# Shaping a minibinder against a Nocardia PIN domain protein

The starting design is a helical minibinder of 91 residues, modelled with its second and fourth helices lying against a PIN domain-containing protein from Nocardia. Every structure and effect on binding here is a computed estimate, presumably sensible but never measured.

Target sequence: MILYLDASAIVTETTGRPPARALSAYMKRNLSARLATSVIGFVESVRGCADYGDYPGLMRDLDNRYAKIPVTDRICDLATYLPRRMKSADAIHLASAMQLERELLALVTYDDQMADVAHQLGLPVAMPGKE

Starting binder: GVEAFLASVEDEEDRAELEDLIEIFAREAAASGLPEDAFPPTEDEMLAFLQAYLRIKRAEEEGEDVRKDFAIVGNFLNTLFERYQAAKAAQ

The two are predicted to dock like this:
Amino acid sequence: MILYLDASAIVTETTGRPPARALSAYMKRNLSARLATSVIGFVESVRGCADYGDYPGLMRDLDNRYAKIPVTDRICDLATYLPRRMKSADAIHLASAMQLERELLALVTYDDQMADVAHQLGLPVAMPGKE
Amino acid sequence: GVEAFLASVEDEEDRAELEDLIEIFAREAAASGLPEDAFPPTEDEMLAFLQAYLRIKRAEEEGEDVRKDFAIVGNFLNTLFERYQAAKAAQ
């Protein structure tokens, strides 16, 4: 089983900003699950964390903790069918989580739009500490 | 090149975002502990990535118009992380 974290979740976990405690507790309850994100999530996470401090070598640290899902032709195809109002990076994240199919334990995100689209698609979504 | 492309980007926020991306790759390469030339993309690779990234950001809608751009962005990132993994394994 796989927990897929988008950049919003990774930034939360990395920076310790609210709701990081709830996220950490959720991840600890699911220690048997492997962690994954998109290769684009690494770049986004480094960019997002920079707003809150210095995190040199973060790509290396994420590479040690997260499986990197490459942006495949299938992921690109899936992303083109997602709602137009979605940001391109969010479409890649959602498509990456979709192609995990039965291995996906949850998409972990704090982006309301991504969560809403994921719910509409029948994907399991977690927003620990955000109700 | 990259400088000429950045100078051509009229929107100040778009230009700043592209400059941030370039700096992120440079900082992560420097922090990697790997040889200076093991990680960074070529100027041509960076140019293609930035152009595709900006087109996606500005895409009004339709996935067909941006499918090739998703592939360019994805291939750039896939290649960059493969270089990183290869350089790390060589140490």

On binder helix 2, E17 and D20 form salt bridges with target R47, while L21, I24, F25 and E28 cover the area around target V43, V46 and R47. Along binder helix 4, F70, L77 and F81 meet largely nonpolar surfaces, flanked by salt bridges from R67 to target D77 and from K88 to target D63.

Each round alters the running best. Target residues are always marked as such, and all others belong to the binder.

## L77K

L77 rests on target V39 and I40. What happens with lysine there? The change is predicted to destabilize the complex severely and is dropped. No reliable binding arrangement emerges, probably because these hydrocarbon side chains cannot compensate for burying a charge.

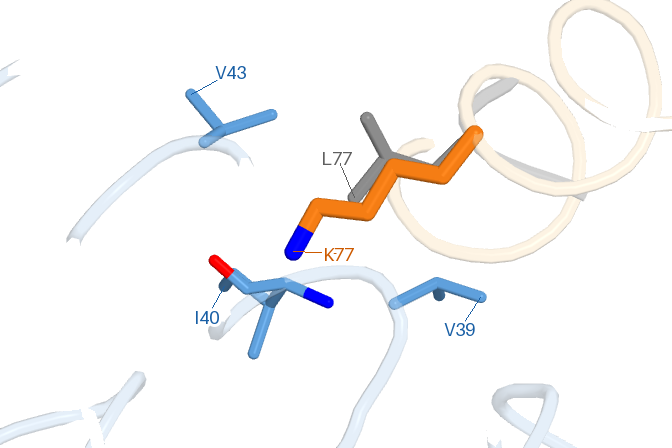
L77K overlaid on the earlier pose near target V39, I40 and V43, with the old side chain gray, the new orange and target residues blue. Throughout, dashed lines are the polar contacts of just the one model drawn; the text follows the consensus of the predictions, so the two can differ.

## L21I

L21 lies against target R47. Does its isomer, isoleucine, behave differently? The swap is predicted to be neutral, so leucine stays. I21 only grazes target R47, suggesting that close packing here matters little.

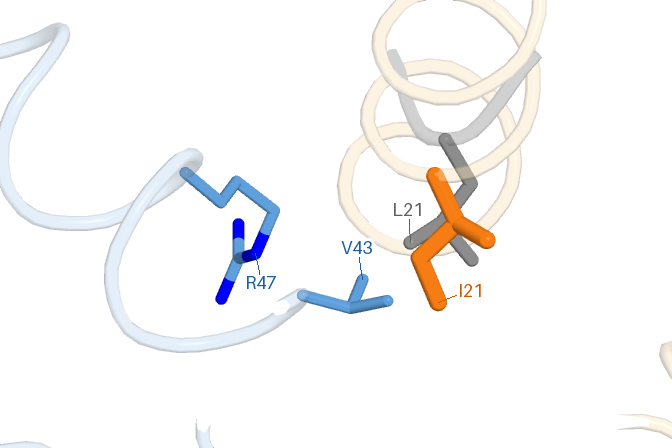
L21I beside target V43 and R47.

## N78Q

N78 touches target P70 and hydrogen-bonds to the backbone of target V71. What does a longer amide do? Glutamine is predicted to be tolerated, without a gain, and is not kept. Q78 loses that bond and merely brushes target V39, K68 and P70. New contacts elsewhere, including F81 against target D63, may compensate.

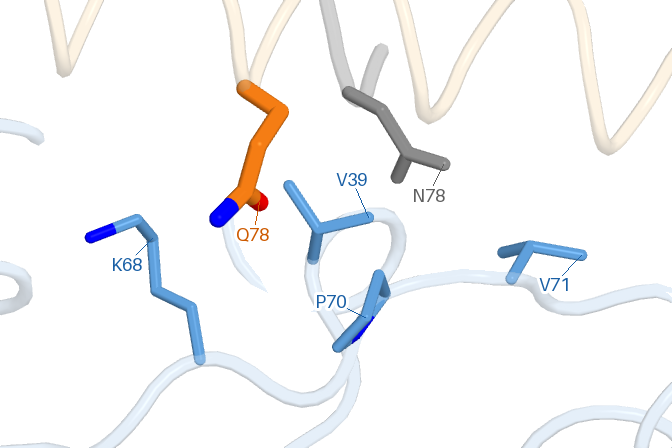
N78Q with target V39, K68, P70 and V71.

## E28N

E28 lies on target V46, G57 and M59, bonding to the backbone of target L58 and M59. How does the shorter, uncharged asparagine fare? It is predicted to boost binding greatly and enters the running best. N28 hydrogen-bonds to the backbone of target V43 and nestles against target V43, V46 and M59, while Y53 now reaches target S88. Unlike a carboxylate, an amide can donate a hydrogen bond, which may seat the helix better.

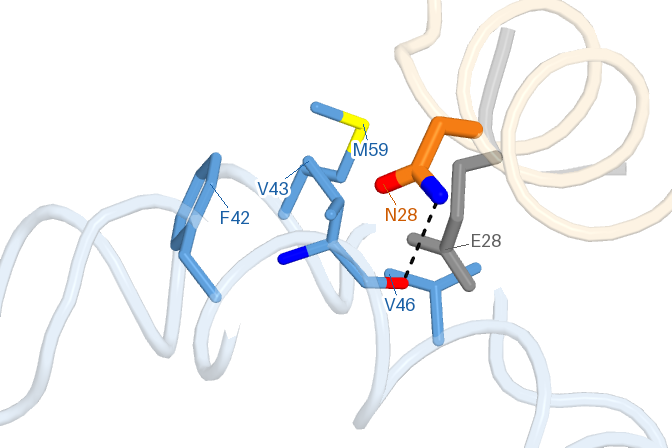
E28N near target F42, V43, V46 and M59, with the old binder overlaid on the new pose.

## L77M

L77 now leans on target I40. Can methionine, also nonpolar, stand in? It is predicted to be highly deleterious, and leucine remains. M77 meets target V43 instead of I40, so shape seems to matter as well as hydrophobicity.

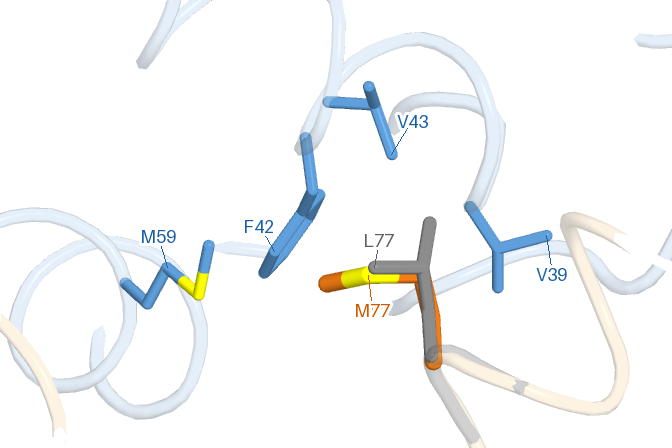
L77M near target V39, F42, V43 and M59, with the old binder overlaid on the new pose.

## E62Q

E62, in a loop, skims target Y81 and R84. What comes of removing its charge? Glutamine is predicted to stabilize the complex and is carried forward. Q62 settles against target T80 and Y81 and bonds to the latter's backbone, while the I56 backbone bonds to target R84. Again, an amide's ability to donate a hydrogen bond is a plausible reason.

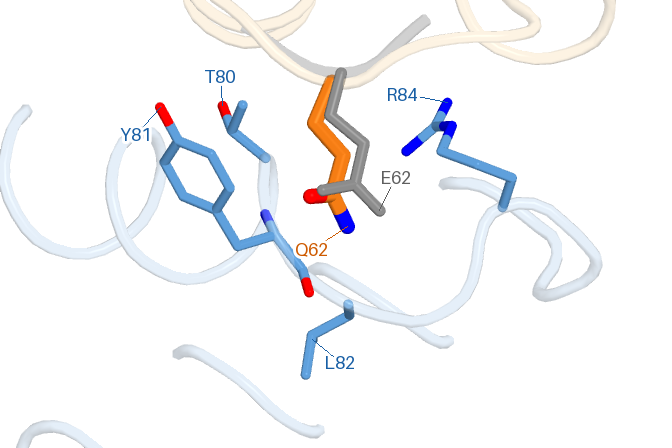
E62Q with target T80, Y81, L82 and R84.

## S32A

S32, on helix 2, contacts target M59. Does its hydroxyl matter? Alanine is predicted to diminish binding sharply and is discarded. A32 scarcely reaches target R60, the binder shifts, and N28 loses its bond to target V43. Serine may help hold this helix in register.

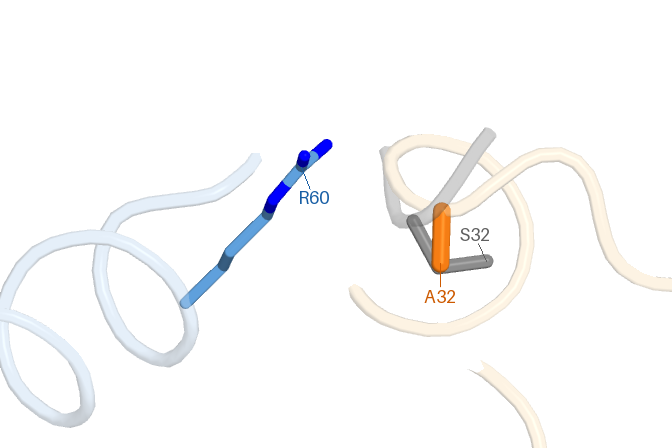
S32A near target R60, with the old binder overlaid on the new pose.

## D20N+N28H

D20 pairs with target R47, while N28 bonds to target V43 and touches target V46. What if they become asparagine and histidine? Together they are predicted to be very damaging, and neither is kept. The salt bridge goes, H28 rests on target M59 without the backbone bond, and the binder moves. Either loss could be responsible.

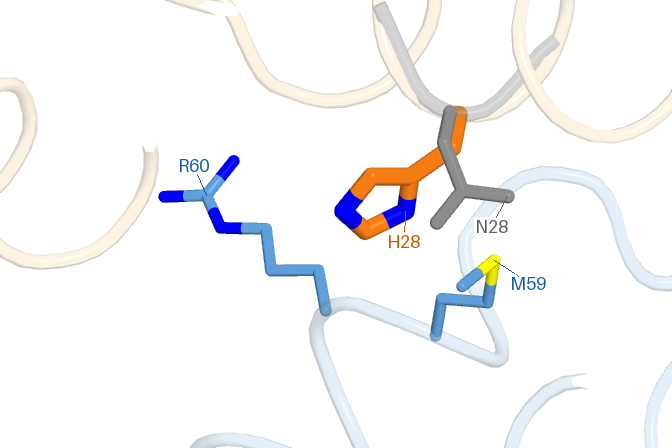
N28H near target M59 and R60, with the old binder overlaid on the new pose.

## R67H

R67 forms salt bridges with target D73 and D77 and lies across target C76 and T80. How does histidine compare? It is predicted to destabilize the complex greatly, so arginine stays. The variant finds no dependable pose, plausibly because histidine is too short and too rarely charged for this acidic patch.

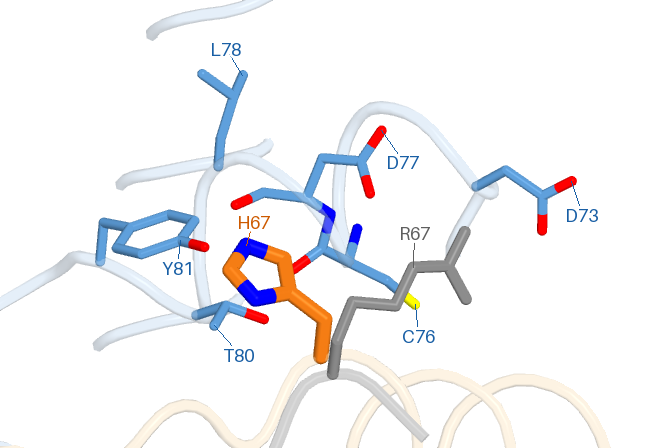
R67H overlaid on the earlier pose near target D73, C76, D77 and T80.

## Q85N

Q85, late in helix 4, hydrogen-bonds to target D63. What follows from shortening it? The change is predicted to be strongly deleterious and is set aside. N85 makes only glancing contact with target D63 and K68, and Y84 leaves target F42. The bond probably needs glutamine's reach.

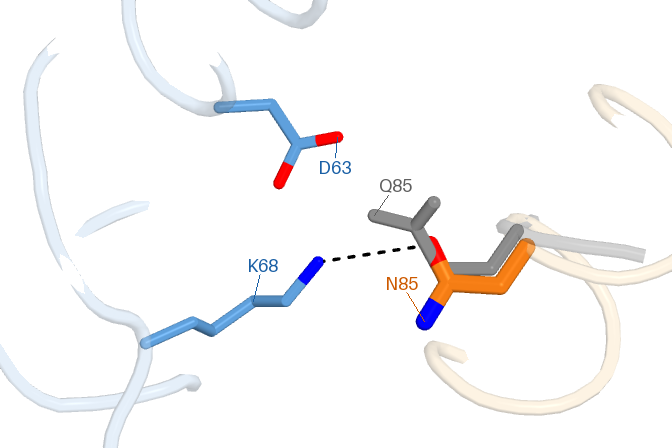
Q85N with target D63 and K68.

## K57N+V66R

K57, on helix 3, has no lasting partner, and V66, on helix 4, touches target T80. What do asparagine and arginine do in their places? The pair is predicted to be advantageous and joins the running best. N57 contacts target K87 and hydrogen-bonds to target S88, backbone included, while R66 spans target T80 and R84. E17 gains a salt bridge to target K87, though Q62 releases target Y81. The new polar network may explain the gain, but neither change can be credited alone.

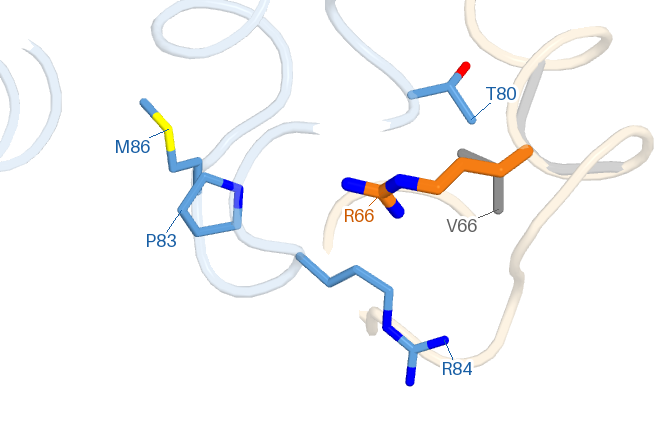
V66R with target T80, P83, R84 and M86.

## R67K

R67 now lies along target C76, D77 and T80. Is lysine any different? It is predicted to be neutral and is not adopted. K67 keeps that packing and forms salt bridges with target D73 and D77. Set beside histidine, this suggests that a long, positive side chain is what counts.

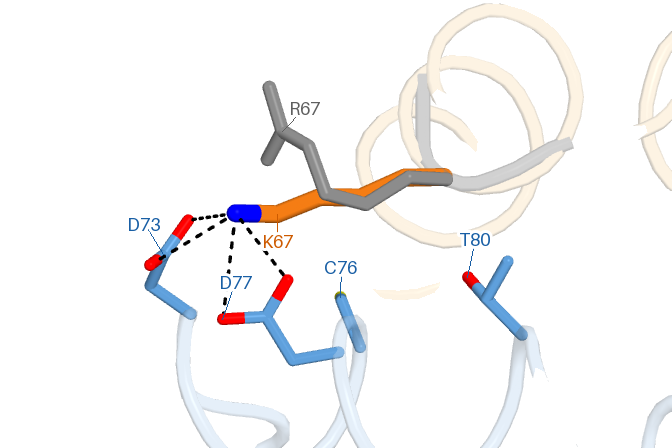
R67K with target D73, C76, D77 and T80.

## E17Q+Y84M

E17 pairs with target K87, and Y84 covers target F42 and M59. How do glutamine and methionine fare together? They are predicted to diminish binding greatly and are dropped. Q17 has no persistent contact, and M84 hardly meets target M59. The cost could lie in the lost charge pair, the lost ring or both.

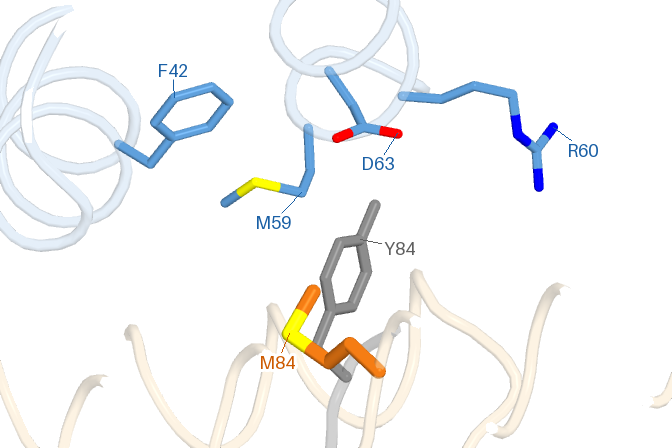
Y84M with target F42, M59, R60 and D63.

## Y53L

Y53, on helix 3, touches target S88 and bonds to it through its own backbone. Is the ring needed? Leucine is predicted to be tolerated, leaving the running best unchanged. L53 still touches target S88, as F70 now does, perhaps offsetting the hydrogen bonds lost from positions 53 and 57.

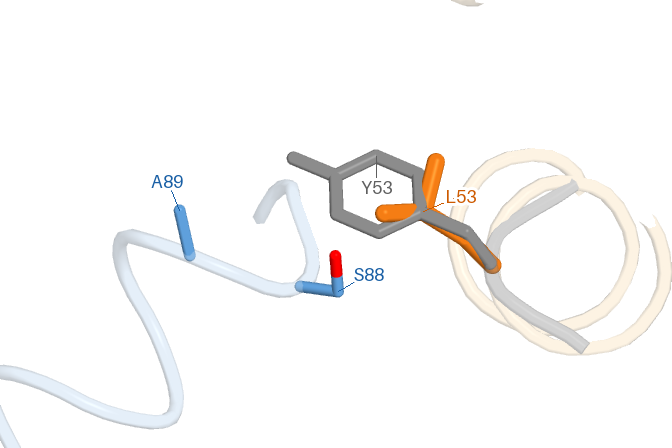
Y53L beside target S88 and A89.

## L77V+F81D

L77 meets target I40, and F81 lies on target V39, F42 and K68. What happens with a smaller hydrophobe and an acid? The combination is predicted to be damaging and is not retained. V77 touches target V39 and I40, and D81 keeps target V39 and forms a salt bridge with target K68. However, positions 81 and 84 both lose target F42, which may outweigh the new charge pair.

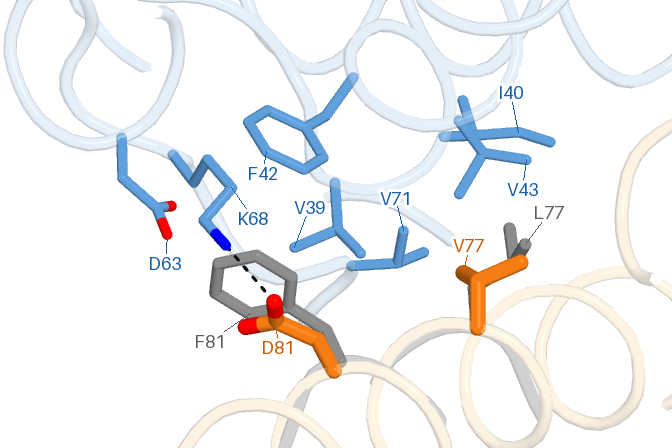
L77V+F81D with target V39, I40, F42 and K68.

## G63N

G63, in a loop, just brushes target T80. What does adding a side chain do? Asparagine is predicted to destabilize the complex, so glycine stays. Its own contact remains faint and does not explain the result. Q62 loses a bond to target R84, hinting that the loop's shape may depend on glycine.

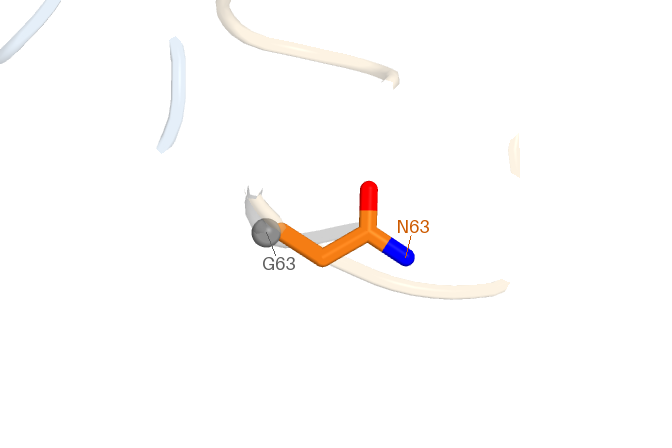
G63N, with no target residue near enough to draw.

## N78L

N78 sits on target P70 and V71, bonding to the latter's backbone. Can a nonpolar residue of similar size substitute? Leucine is predicted to be highly damaging and is rejected. L78 cannot make the bond and only skims target P70, and N28 loses its bond to target V43. Since glutamine also lost the bond to target V71 without a predicted penalty, polarity may matter more than that particular bond.

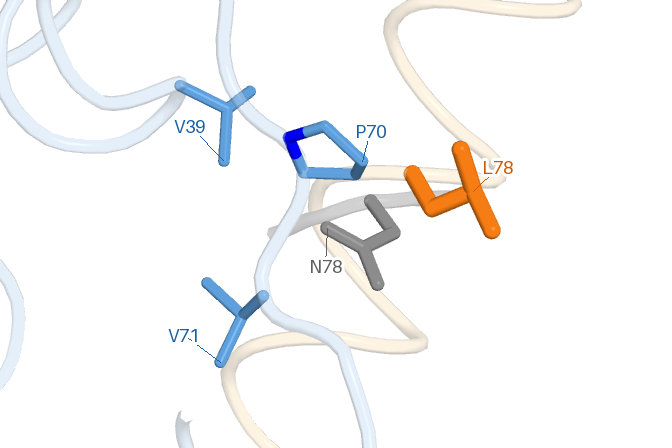
N78L with target V39, P70 and V71.

## E17L+R27K

E17 pairs with target K87, while R27, on helix 2, presses against the like-charged target R47. What do leucine and lysine bring? The pair is predicted to be neutral and is not carried forward. L17 has no regular partner, and K27 still touches target R47. Eased repulsion may offset the lost salt bridge, or that bridge may be dispensable, which would implicate Y84M in the earlier round.

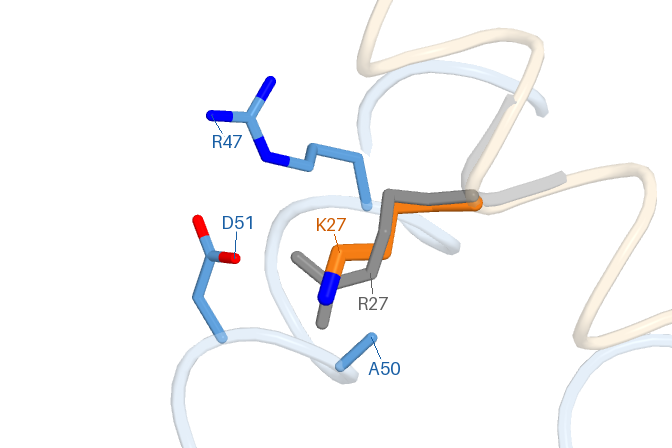
R27K with target R47, A50 and D51.

## Y84R

Y84 rests on target F42 and M59. How does arginine suit this spot? It is predicted to diminish binding markedly, so tyrosine stays. R84 keeps target F42 and pairs with target D63, but gives up target M59, and helix 2 rearranges its contacts. Together with the methionine variant, this suggests a preference for an aromatic ring.

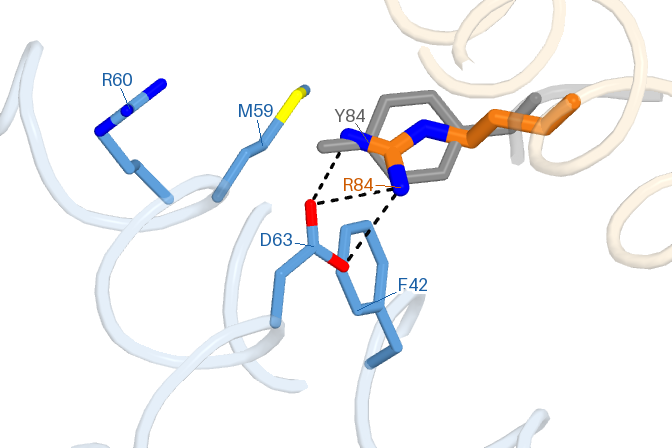
Y84R with target F42, M59, R60 and D63.

## E28N+K57N+E62Q+V66R

The best design overall carries these four changes and is predicted to form a far more stable complex than the start, with a confidently modelled interface.

Final binder: GVEAFLASVEDEEDRAELEDLIEIFARNAAASGLPEDAFPPTEDEMLAFLQAYLRINRAEEQGEDRRKDFAIVGNFLNTLFERYQAAKAAQ

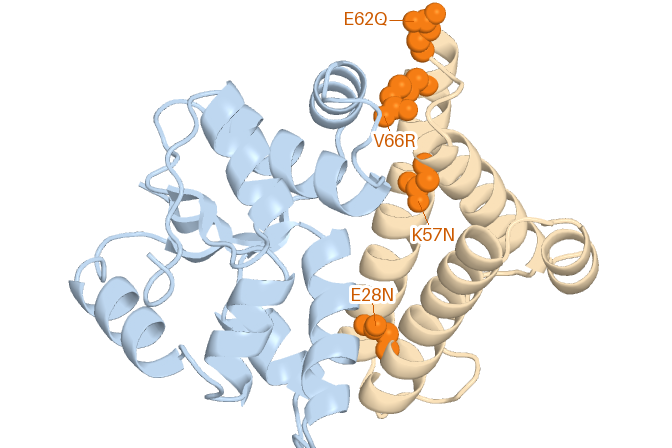
The final complex, with the target pale blue, the binder pale orange and the changed side chains as orange spheres.

## What does this target want?

Along helix 4, the predictions favor nonpolar packing: leucine at 77 against target I40, and aromatic rings at 81 and 84 around target F42. F70 also packs against the target, though it is never varied. Around these, they favor a long cation at 67 near target D73 and D77, an amide at 78, and glutamine at 85 to reach target D63.

Elsewhere they favor uncharged polar side chains: asparagine at 28 for the backbone of target V43, serine at 32 beside target M59, and glutamine at 62, followed by glycine at 63. N57 and R66 are favored as a pair, facing the target stretch from T80 to S88. Positions 21 and 53, and perhaps 17 and 27, appear more forgiving.

The predictions argue against lysine or methionine at 77, histidine at 67, leucine at 78 and a shorter amide at 85. They also discourage trading an aromatic ring for a charge, since both variants that do so are predicted to bind less well despite gaining a salt bridge.